Interviewer: The target is a histidine kinase dimerization/phospho-acceptor domain-containing protein from Variovorax: MKHRYLLGAVVAVALLGMVLSRPRSGPRETAEALRERSRAQRADAAARLARFDHDLRTPVGTLMSAVSLLEAAPDDAALRAEALGLISRQLARLTGLADDLHDLALELRPVARPSPADARQIPWDTR

The starting minibinder is: SAKEFLRRLLEYMDNYERYSREERYRKALEILREAGKTVAEFPPEAKAPVEALWYVVEDAGGDWDPEFLELAKKMARRTLAAL

Computed backbone of the complex, before any changes:
């Protein structure tokens, strides 16, 4: 039971690593402006990951508890129906969080090398 | 006893939203220590509320889902009435 948060933690760590490795800068910015922007981007990413980690823990814990309650439940159809409804709503909440994580990962993913017109001088440099 | 434990647990759950985060943690710890001594004697319906308290304690006073809180209270009351 205490290890049921492992997937959330692994995802959060992987996402943090992607954010911290992402190079993003605009042209003609000063070095100080670039450092300031980088620090702000890292702080924003850390805050979003901390919020996501917090938001993920609650529905997962509630699901585990509701499943335990179903396993311990008597033959009380009304209580069982309430527990199943709760589980269904928490699964929908998790689906929404998974969509949010997907969107965050796409936002933080490094962009493919942009223009082929920028650099055509690769093949002949050994001479 | 299981009966006395369920009364304490119900009191905690009934007042959960009124407690500060620190009170939630401290009171849950007290209840879990008592449960650890006697949990094998609990009916199955009481064990799920104890697990919910475990999540609150592990999350350093994290929030119970309001719907789960109400469901856990209903189960605890039913269990107490049957004892």
């Amino acid at each position: 039971m205490k290890h049921r948060y492992l997937l959330g933690a692994v995802v959060a760590v992987a996402l943090l690593g992607m954010v911290l490795s992402r190079p993003r800068s605009g042209p003609r910015e000063t070095a100080e402006a670039l450092r300031e922007r980088s620090r702000a981007q890292r702080a924003d990413a850390a805050a979003r990951l901390a919020r996501f980690d917090h938001d993920l823990r609650t529905p997962v814990g509630t699901l585990m508890s509701a499943v335990s309650l179903l396993e311990a439940a008597p033959d009380d159809a009304a209580l069982r129906a309430e527990a199943l409804g709760l589980i269904s709503r928490q699964l929908a909440r998790l689906t929404g969080l998974a969509d949010d994580l997907h969107d965050l990962a796409l936002e933080l993913r490094p962009v493919a090398r942009p223009s082929p017109a920028d650099a055509r001088q690769i093949p002949w440099d050994t001479r | 006893s299981a009966k006395e434990f369920l009364r304490r647990l119900l009191e905690y759950m009934d007042n959960y939203e009124r407690y500060s985060r620190e009170e939630r943690y401290r009171k849950a710890l007290e209840i879990l220590r008592e449960a650890g001594k006697t949990v094998a004697e609990f009916p199955p319906e009481a064990k799920a509320p104890v697990e919910a308290l475990w999540y609150v304690v592990e999350d350093a006073g994290g929030d119970w889902d309001p719907e789960f809180l109400e469901l856990a209270k209903k189960m605890a009351r039913r269990t107490l009435a049957a004892l």

Designer: All structures and outcomes here are computed, not measured in experiments.

Interviewer: The first mutant changes the binder's Y to F at position 55 and M to L at position 75. What happens?

Designer: Y55 has no steady contact, while M75 rests on target L69, A73 and L79. Predicted binding is far weaker, with no reliable pose, so the start remains the incumbent. Leucine may lack methionine's reach, but neither swap is isolated.

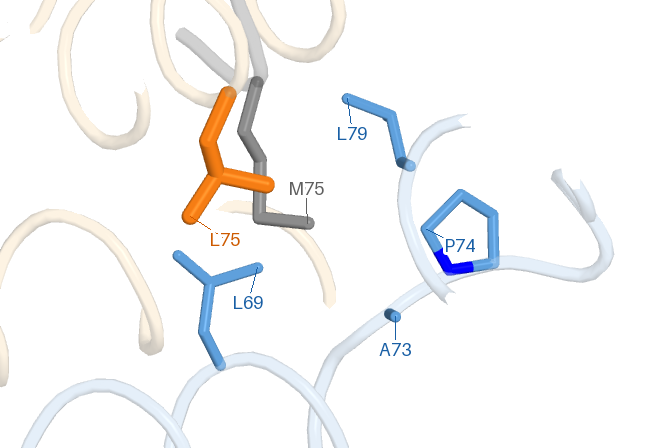
M to L at position 75, overlaid on the earlier pose, with the old side chain gray, the new orange, and target L69, A73 and L79 blue. In every panel, a dashed line is a polar contact in that particular model; only those that persist from model to model count as bonds in the text.

Interviewer: And A to V at position 52 with L to F at position 71?

Designer: A52 lacks a steady partner; L71 touches target L69, E82 and A83. Predicted binding is stronger, and both swaps carry forward. V52 meets target S65 and L69, with a backbone hydrogen bond to S65, while F71 adds target L86. Both larger side chains probably fill space better.

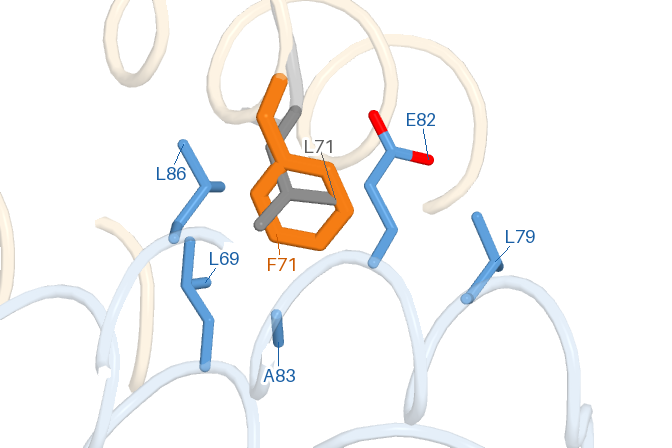
L to F at position 71, beside target L69, E82, A83 and L86.

Interviewer: What about D to S at position 59 and A to P at position 72?

Designer: D59 contacts target V60, and A72 grazes target L69. This gives far weaker predicted binding and no dependable pose. Proline plausibly disrupts the binder's fourth helix.

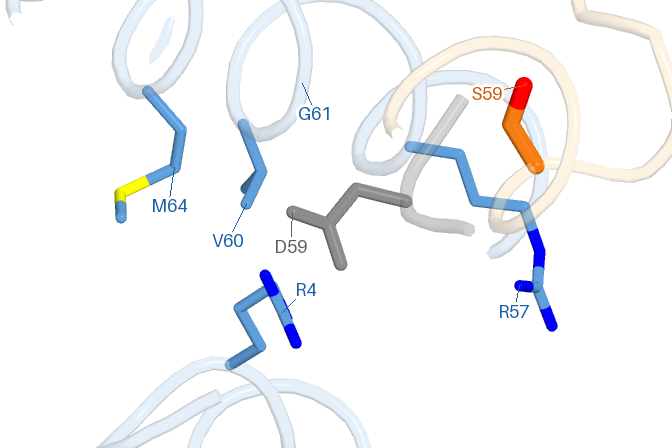
D to S at position 59, overlaid on the earlier pose near target V60.

Interviewer: R to P at position 21, Y to N at 55, D to E at 63 and F to L at 71?

Designer: R21 and D63 hydrogen-bond to target H54 and T58 respectively, Y55 touches target M64, and F71 covers target L69, E82, A83 and L86. Predicted binding comes out weaker. Both hydrogen bonds disappear and L71 misses target L86; any of these losses could contribute.

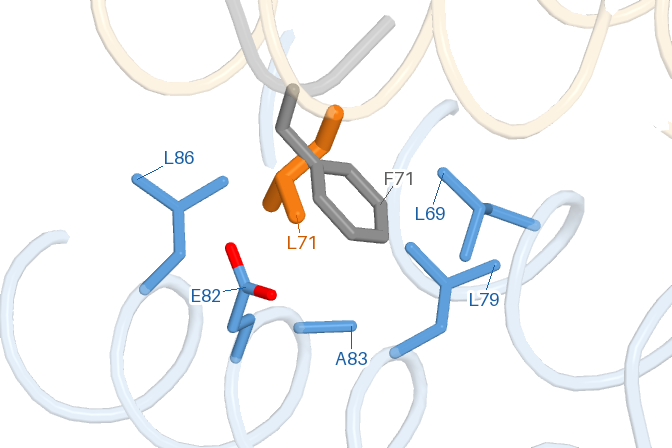
F to L at position 71, beside target L69, L79 and L86.

Interviewer: Y to I at position 55 with F to R at position 71?

Designer: Y55 lies against target M64, and F71 in the target's L69–L86 patch. Predicted binding is far weaker, and the pose is uncertain. Arginine's charge probably suits those leucines poorly.

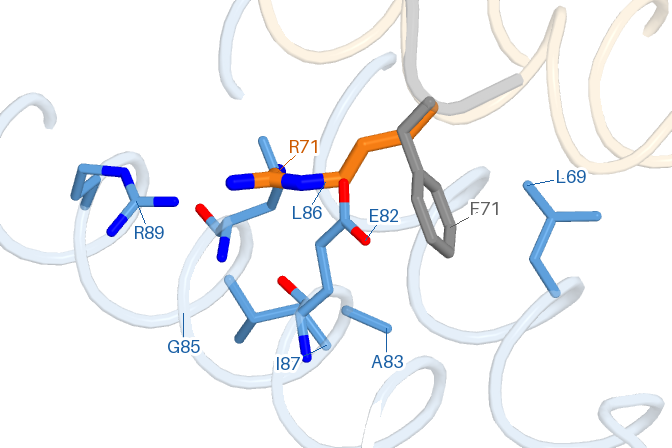
F to R at position 71, overlaid on the earlier pose near target L69 and L86.

Interviewer: E to R at position 11, D to P at 59, F to M at 68 and F to V at 71?

Designer: E11 has no steady contact. On the target, D59 touches V60, F68 covers T62, S65, A66 and L69, and F71 occupies its leucine patch. Predicted binding is about unchanged, so the incumbent stays. P59 meets target G61. V71 loses target A83 and L86, but M68 picks up L86, perhaps compensating.

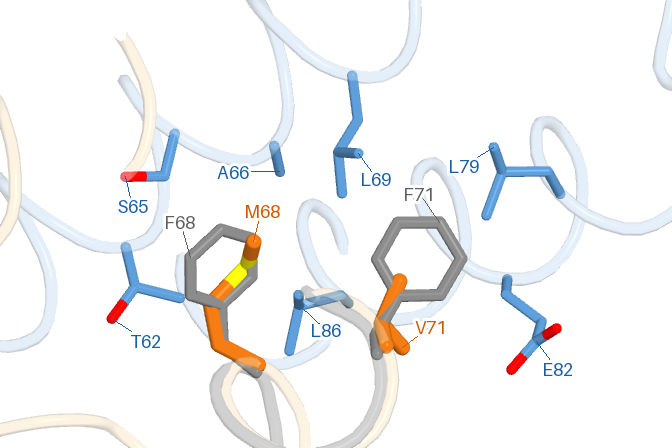
F to M at position 68 and F to V at 71, near target S65, L69 and L86.

Interviewer: V to S at position 52 and V to K at position 56?

Designer: V52 sits on target S65 and L69, and V56 brushes S65. Far weaker predicted binding follows, without a trustworthy pose. Polar replacements may be costly beside that leucine.

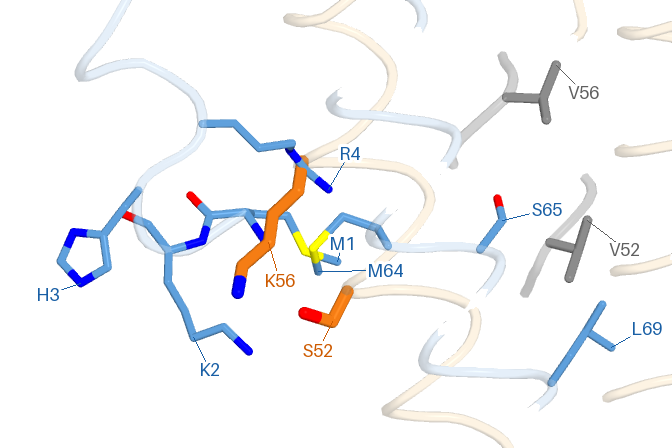
V to S at position 52 and V to K at 56, overlaid on the earlier pose near target S65 and L69.

Interviewer: F to H at position 71 with R to K at position 78?

Designer: F71 fills the leucine patch, while R78 touches target L79 and forms a salt bridge with target D76. Predicted binding is much weaker, and no reliable pose emerges. Lysine keeps the charge, so histidine's polarity is a plausible, unproven cause.

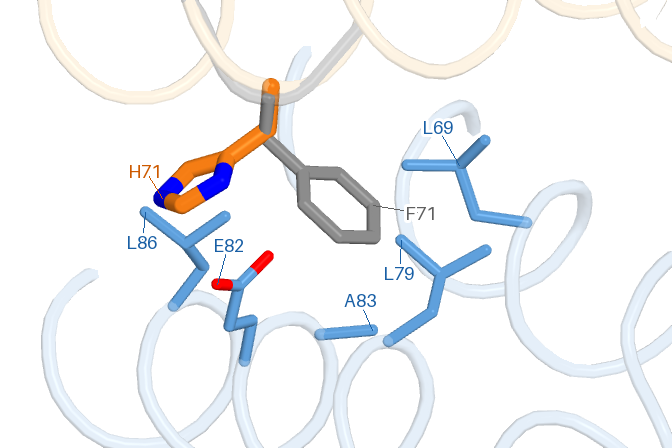
F to H at position 71, among target L69, A83 and L86.

Interviewer: A to M at position 48, W to R at 54, A to D at 60 and W to Y at 64?

Designer: A48 skims target S68, L69 and A72; A60 skims target R57, T58 and G61. W64 grazes target T58, and W54 has no steady partner. The mutant shows far weaker predicted binding and cannot be placed confidently. These faint contacts don't explain why.

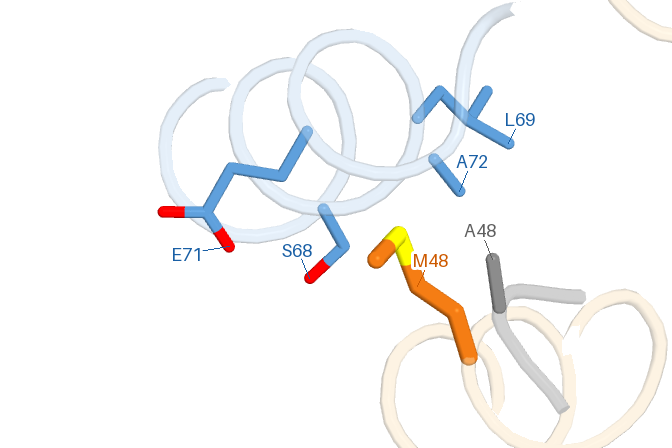
A to M at position 48, overlaid on the earlier pose near target S68, L69 and A72.

Interviewer: V to R at position 52 and M to F at position 75?

Designer: V52 contacts target S65 and L69, and M75 only target L79. Predicted binding is stronger, making this the incumbent. In a shifted pose, R52 hydrogen-bonds to target S68 and pairs with target E71, while F75 covers target L69, A72 and A73. Either the charge pairing or the broader ring could help.

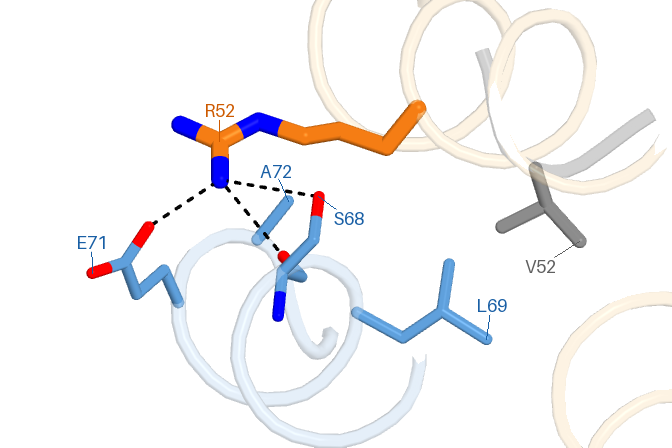
V to R at position 52, with the old binder overlaid on the new pose, near target S68 and E71.

Interviewer: D to I at position 59 and D to E at position 63?

Designer: Neither aspartate now touches the target steadily. Predicted binding is far weaker. I59 only grazes target R57, and the binder's R52 loses its bonds to target S68 and E71, suggesting an indirect cost.

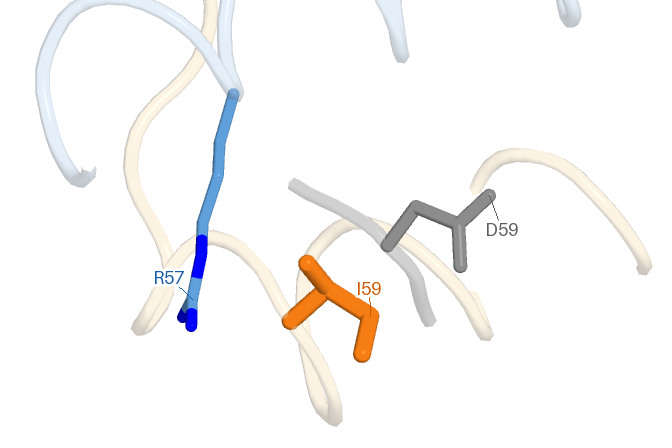
D to I at position 59, with the old binder overlaid on the new pose, near target R57.

Interviewer: P to L at position 49, R to V at 52, E to A at 70 and F to L at 71?

Designer: P49 brushes target A72, R52 holds target S68 and E71, E70 has no steady contact, and F71 spans the leucine patch. The result is weaker predicted binding. L49 and V52 reach target L69, but L71 keeps only target L79 and A83. Losing the ring and the arginine's bonds probably outweighs the gains.

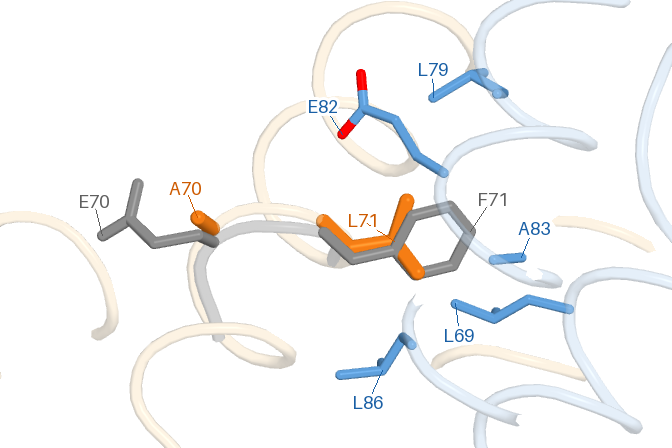
F to L at position 71 and E to A at 70, near target L69, L79 and A83.

Interviewer: P to L at position 49, R to V at 52, D to I at 59 and D to E at 63?

Designer: Again P49 brushes target A72, R52 holds target S68 and E71, and the aspartates lack steady partners. Predicted binding is stronger, and all four swaps are kept. The pose shifts: L49 and V52 meet target L69, and I59 lies across target V60, G61 and M64. The same swaps at 59 and 63 fare badly with P49 and R52, so their value apparently depends on how the helix sits.

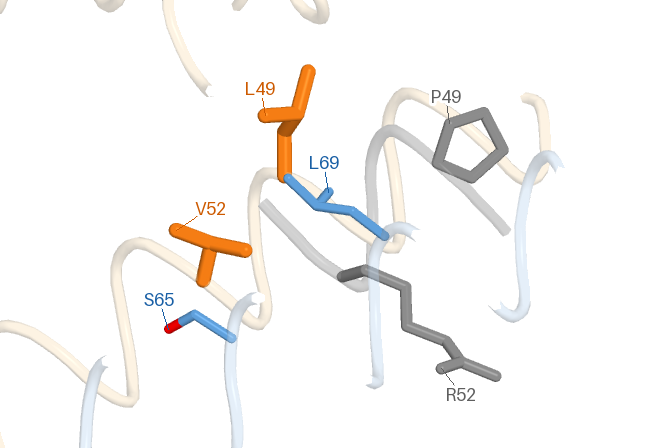
R to V at position 52 and P to L at 49, with the old binder overlaid on the new pose, near target S65 and L69.

Interviewer: Y to G at position 55, V to K at 57, I to Y at 59 and E to Y at 63?

Designer: Y55 touches target M64 and S65, and I59 target V60, G61 and M64. E63 grazes target T58; V57 has no steady contact. Predicted binding turns weaker. Y59 meets target R57, V60 and G61, and Y63 target T58, but neither G55 nor Y59 covers target M64. Glycine may also loosen the helix.

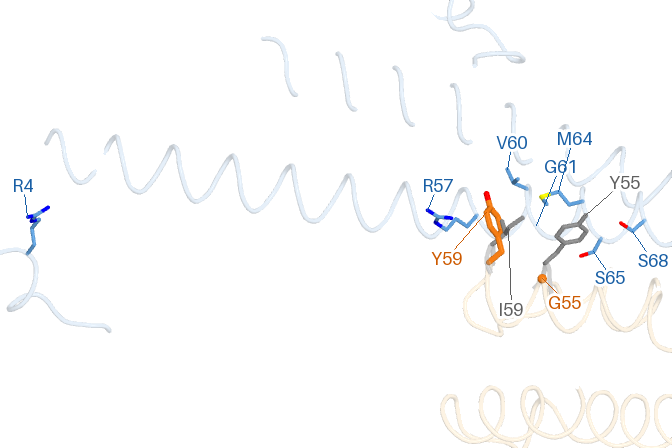
I to Y at position 59 and Y to G at 55, near target R57, V60 and M64.

Interviewer: A to F at position 48 with F to V at position 75?

Designer: A48 skims target S68, L69 and A72; F75 covers target L69, A73 and L79. Here predicted binding is far weaker. F48 reaches target E71 and A72, but V75 retains only target L69, probably being too short for that surface.

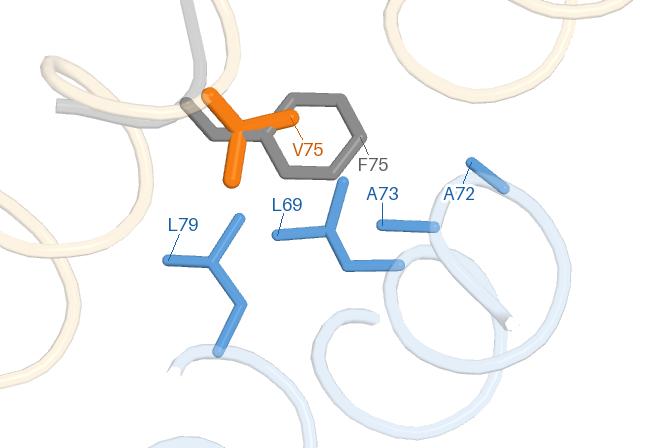
F to V at position 75, beside target L69, A73 and L79.

Interviewer: V to N at position 57 and E to D at position 63?

Designer: V57 lacks a steady partner, and E63 grazes target T58. Predicted binding is essentially the same, leaving the incumbent in place. N57 makes no steady contact and D63 only brushes target H54 and T58, so both positions seem peripheral in this pose.

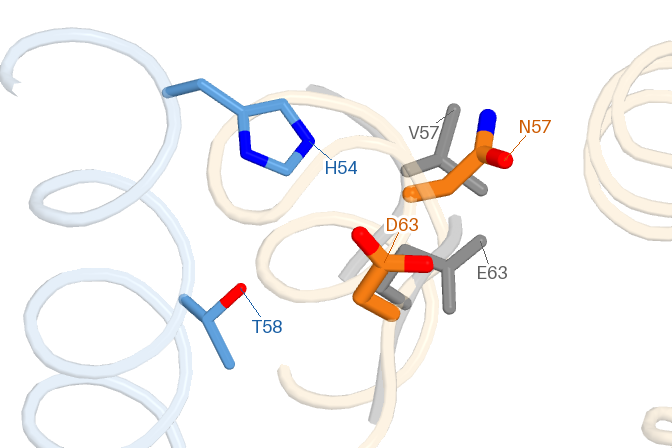
E to D at position 63 and V to N at 57, with target H54 and T58.

Interviewer: Which design ranks highest overall?

Designer: The thirteenth mutant, with a confident interface and far stronger predicted binding than the start. It carries L49, V52, I59, E63, F71 and F75: SAKEFLRRLLEYMDNYERYSREERYRKALEILREAGKTVAEFPPEAKALVEVLWYVVEIAGGEWDPEFLEFAKKFARRTLAAL

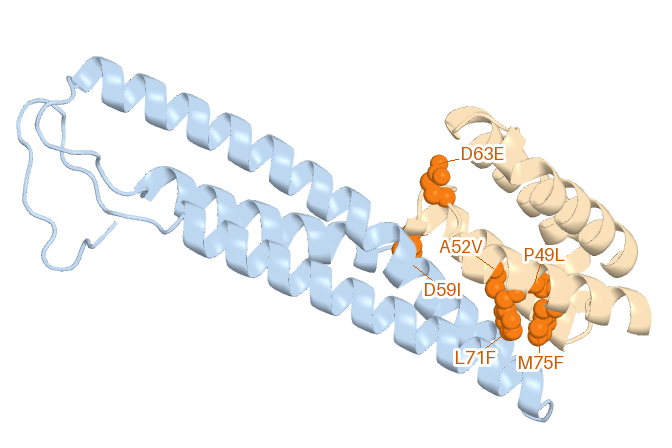
The final complex, with the target pale blue, the binder pale orange and side chains that differ from the start as orange spheres.

Interviewer: What does this target want from a binder?

Designer: The predictions favor hydrophobic coverage around target L69 from two helices. On the binder's fourth helix, F68, F71 and F75 all touch that leucine and together reach target A66, A73, L79 and L86. Large nonpolar side chains suit these positions, although valine at 71 is tolerated in a mutant that also has M68. On the third helix, L49 and V52 meet target L69, while Y55 and I59 cover target M64. Arginine at 52 can suit a different pose.

Polar residues line the edges: binder E51 pairs with target S68, D65 with target Q90 and R93, E67 with target R89, K74 with target E82, and R78 with target D76.

The predictions disfavor mutants with polar residues at 71, leucine or valine at 75, proline at 72 or glycine at 55, though each of those comes with other swaps.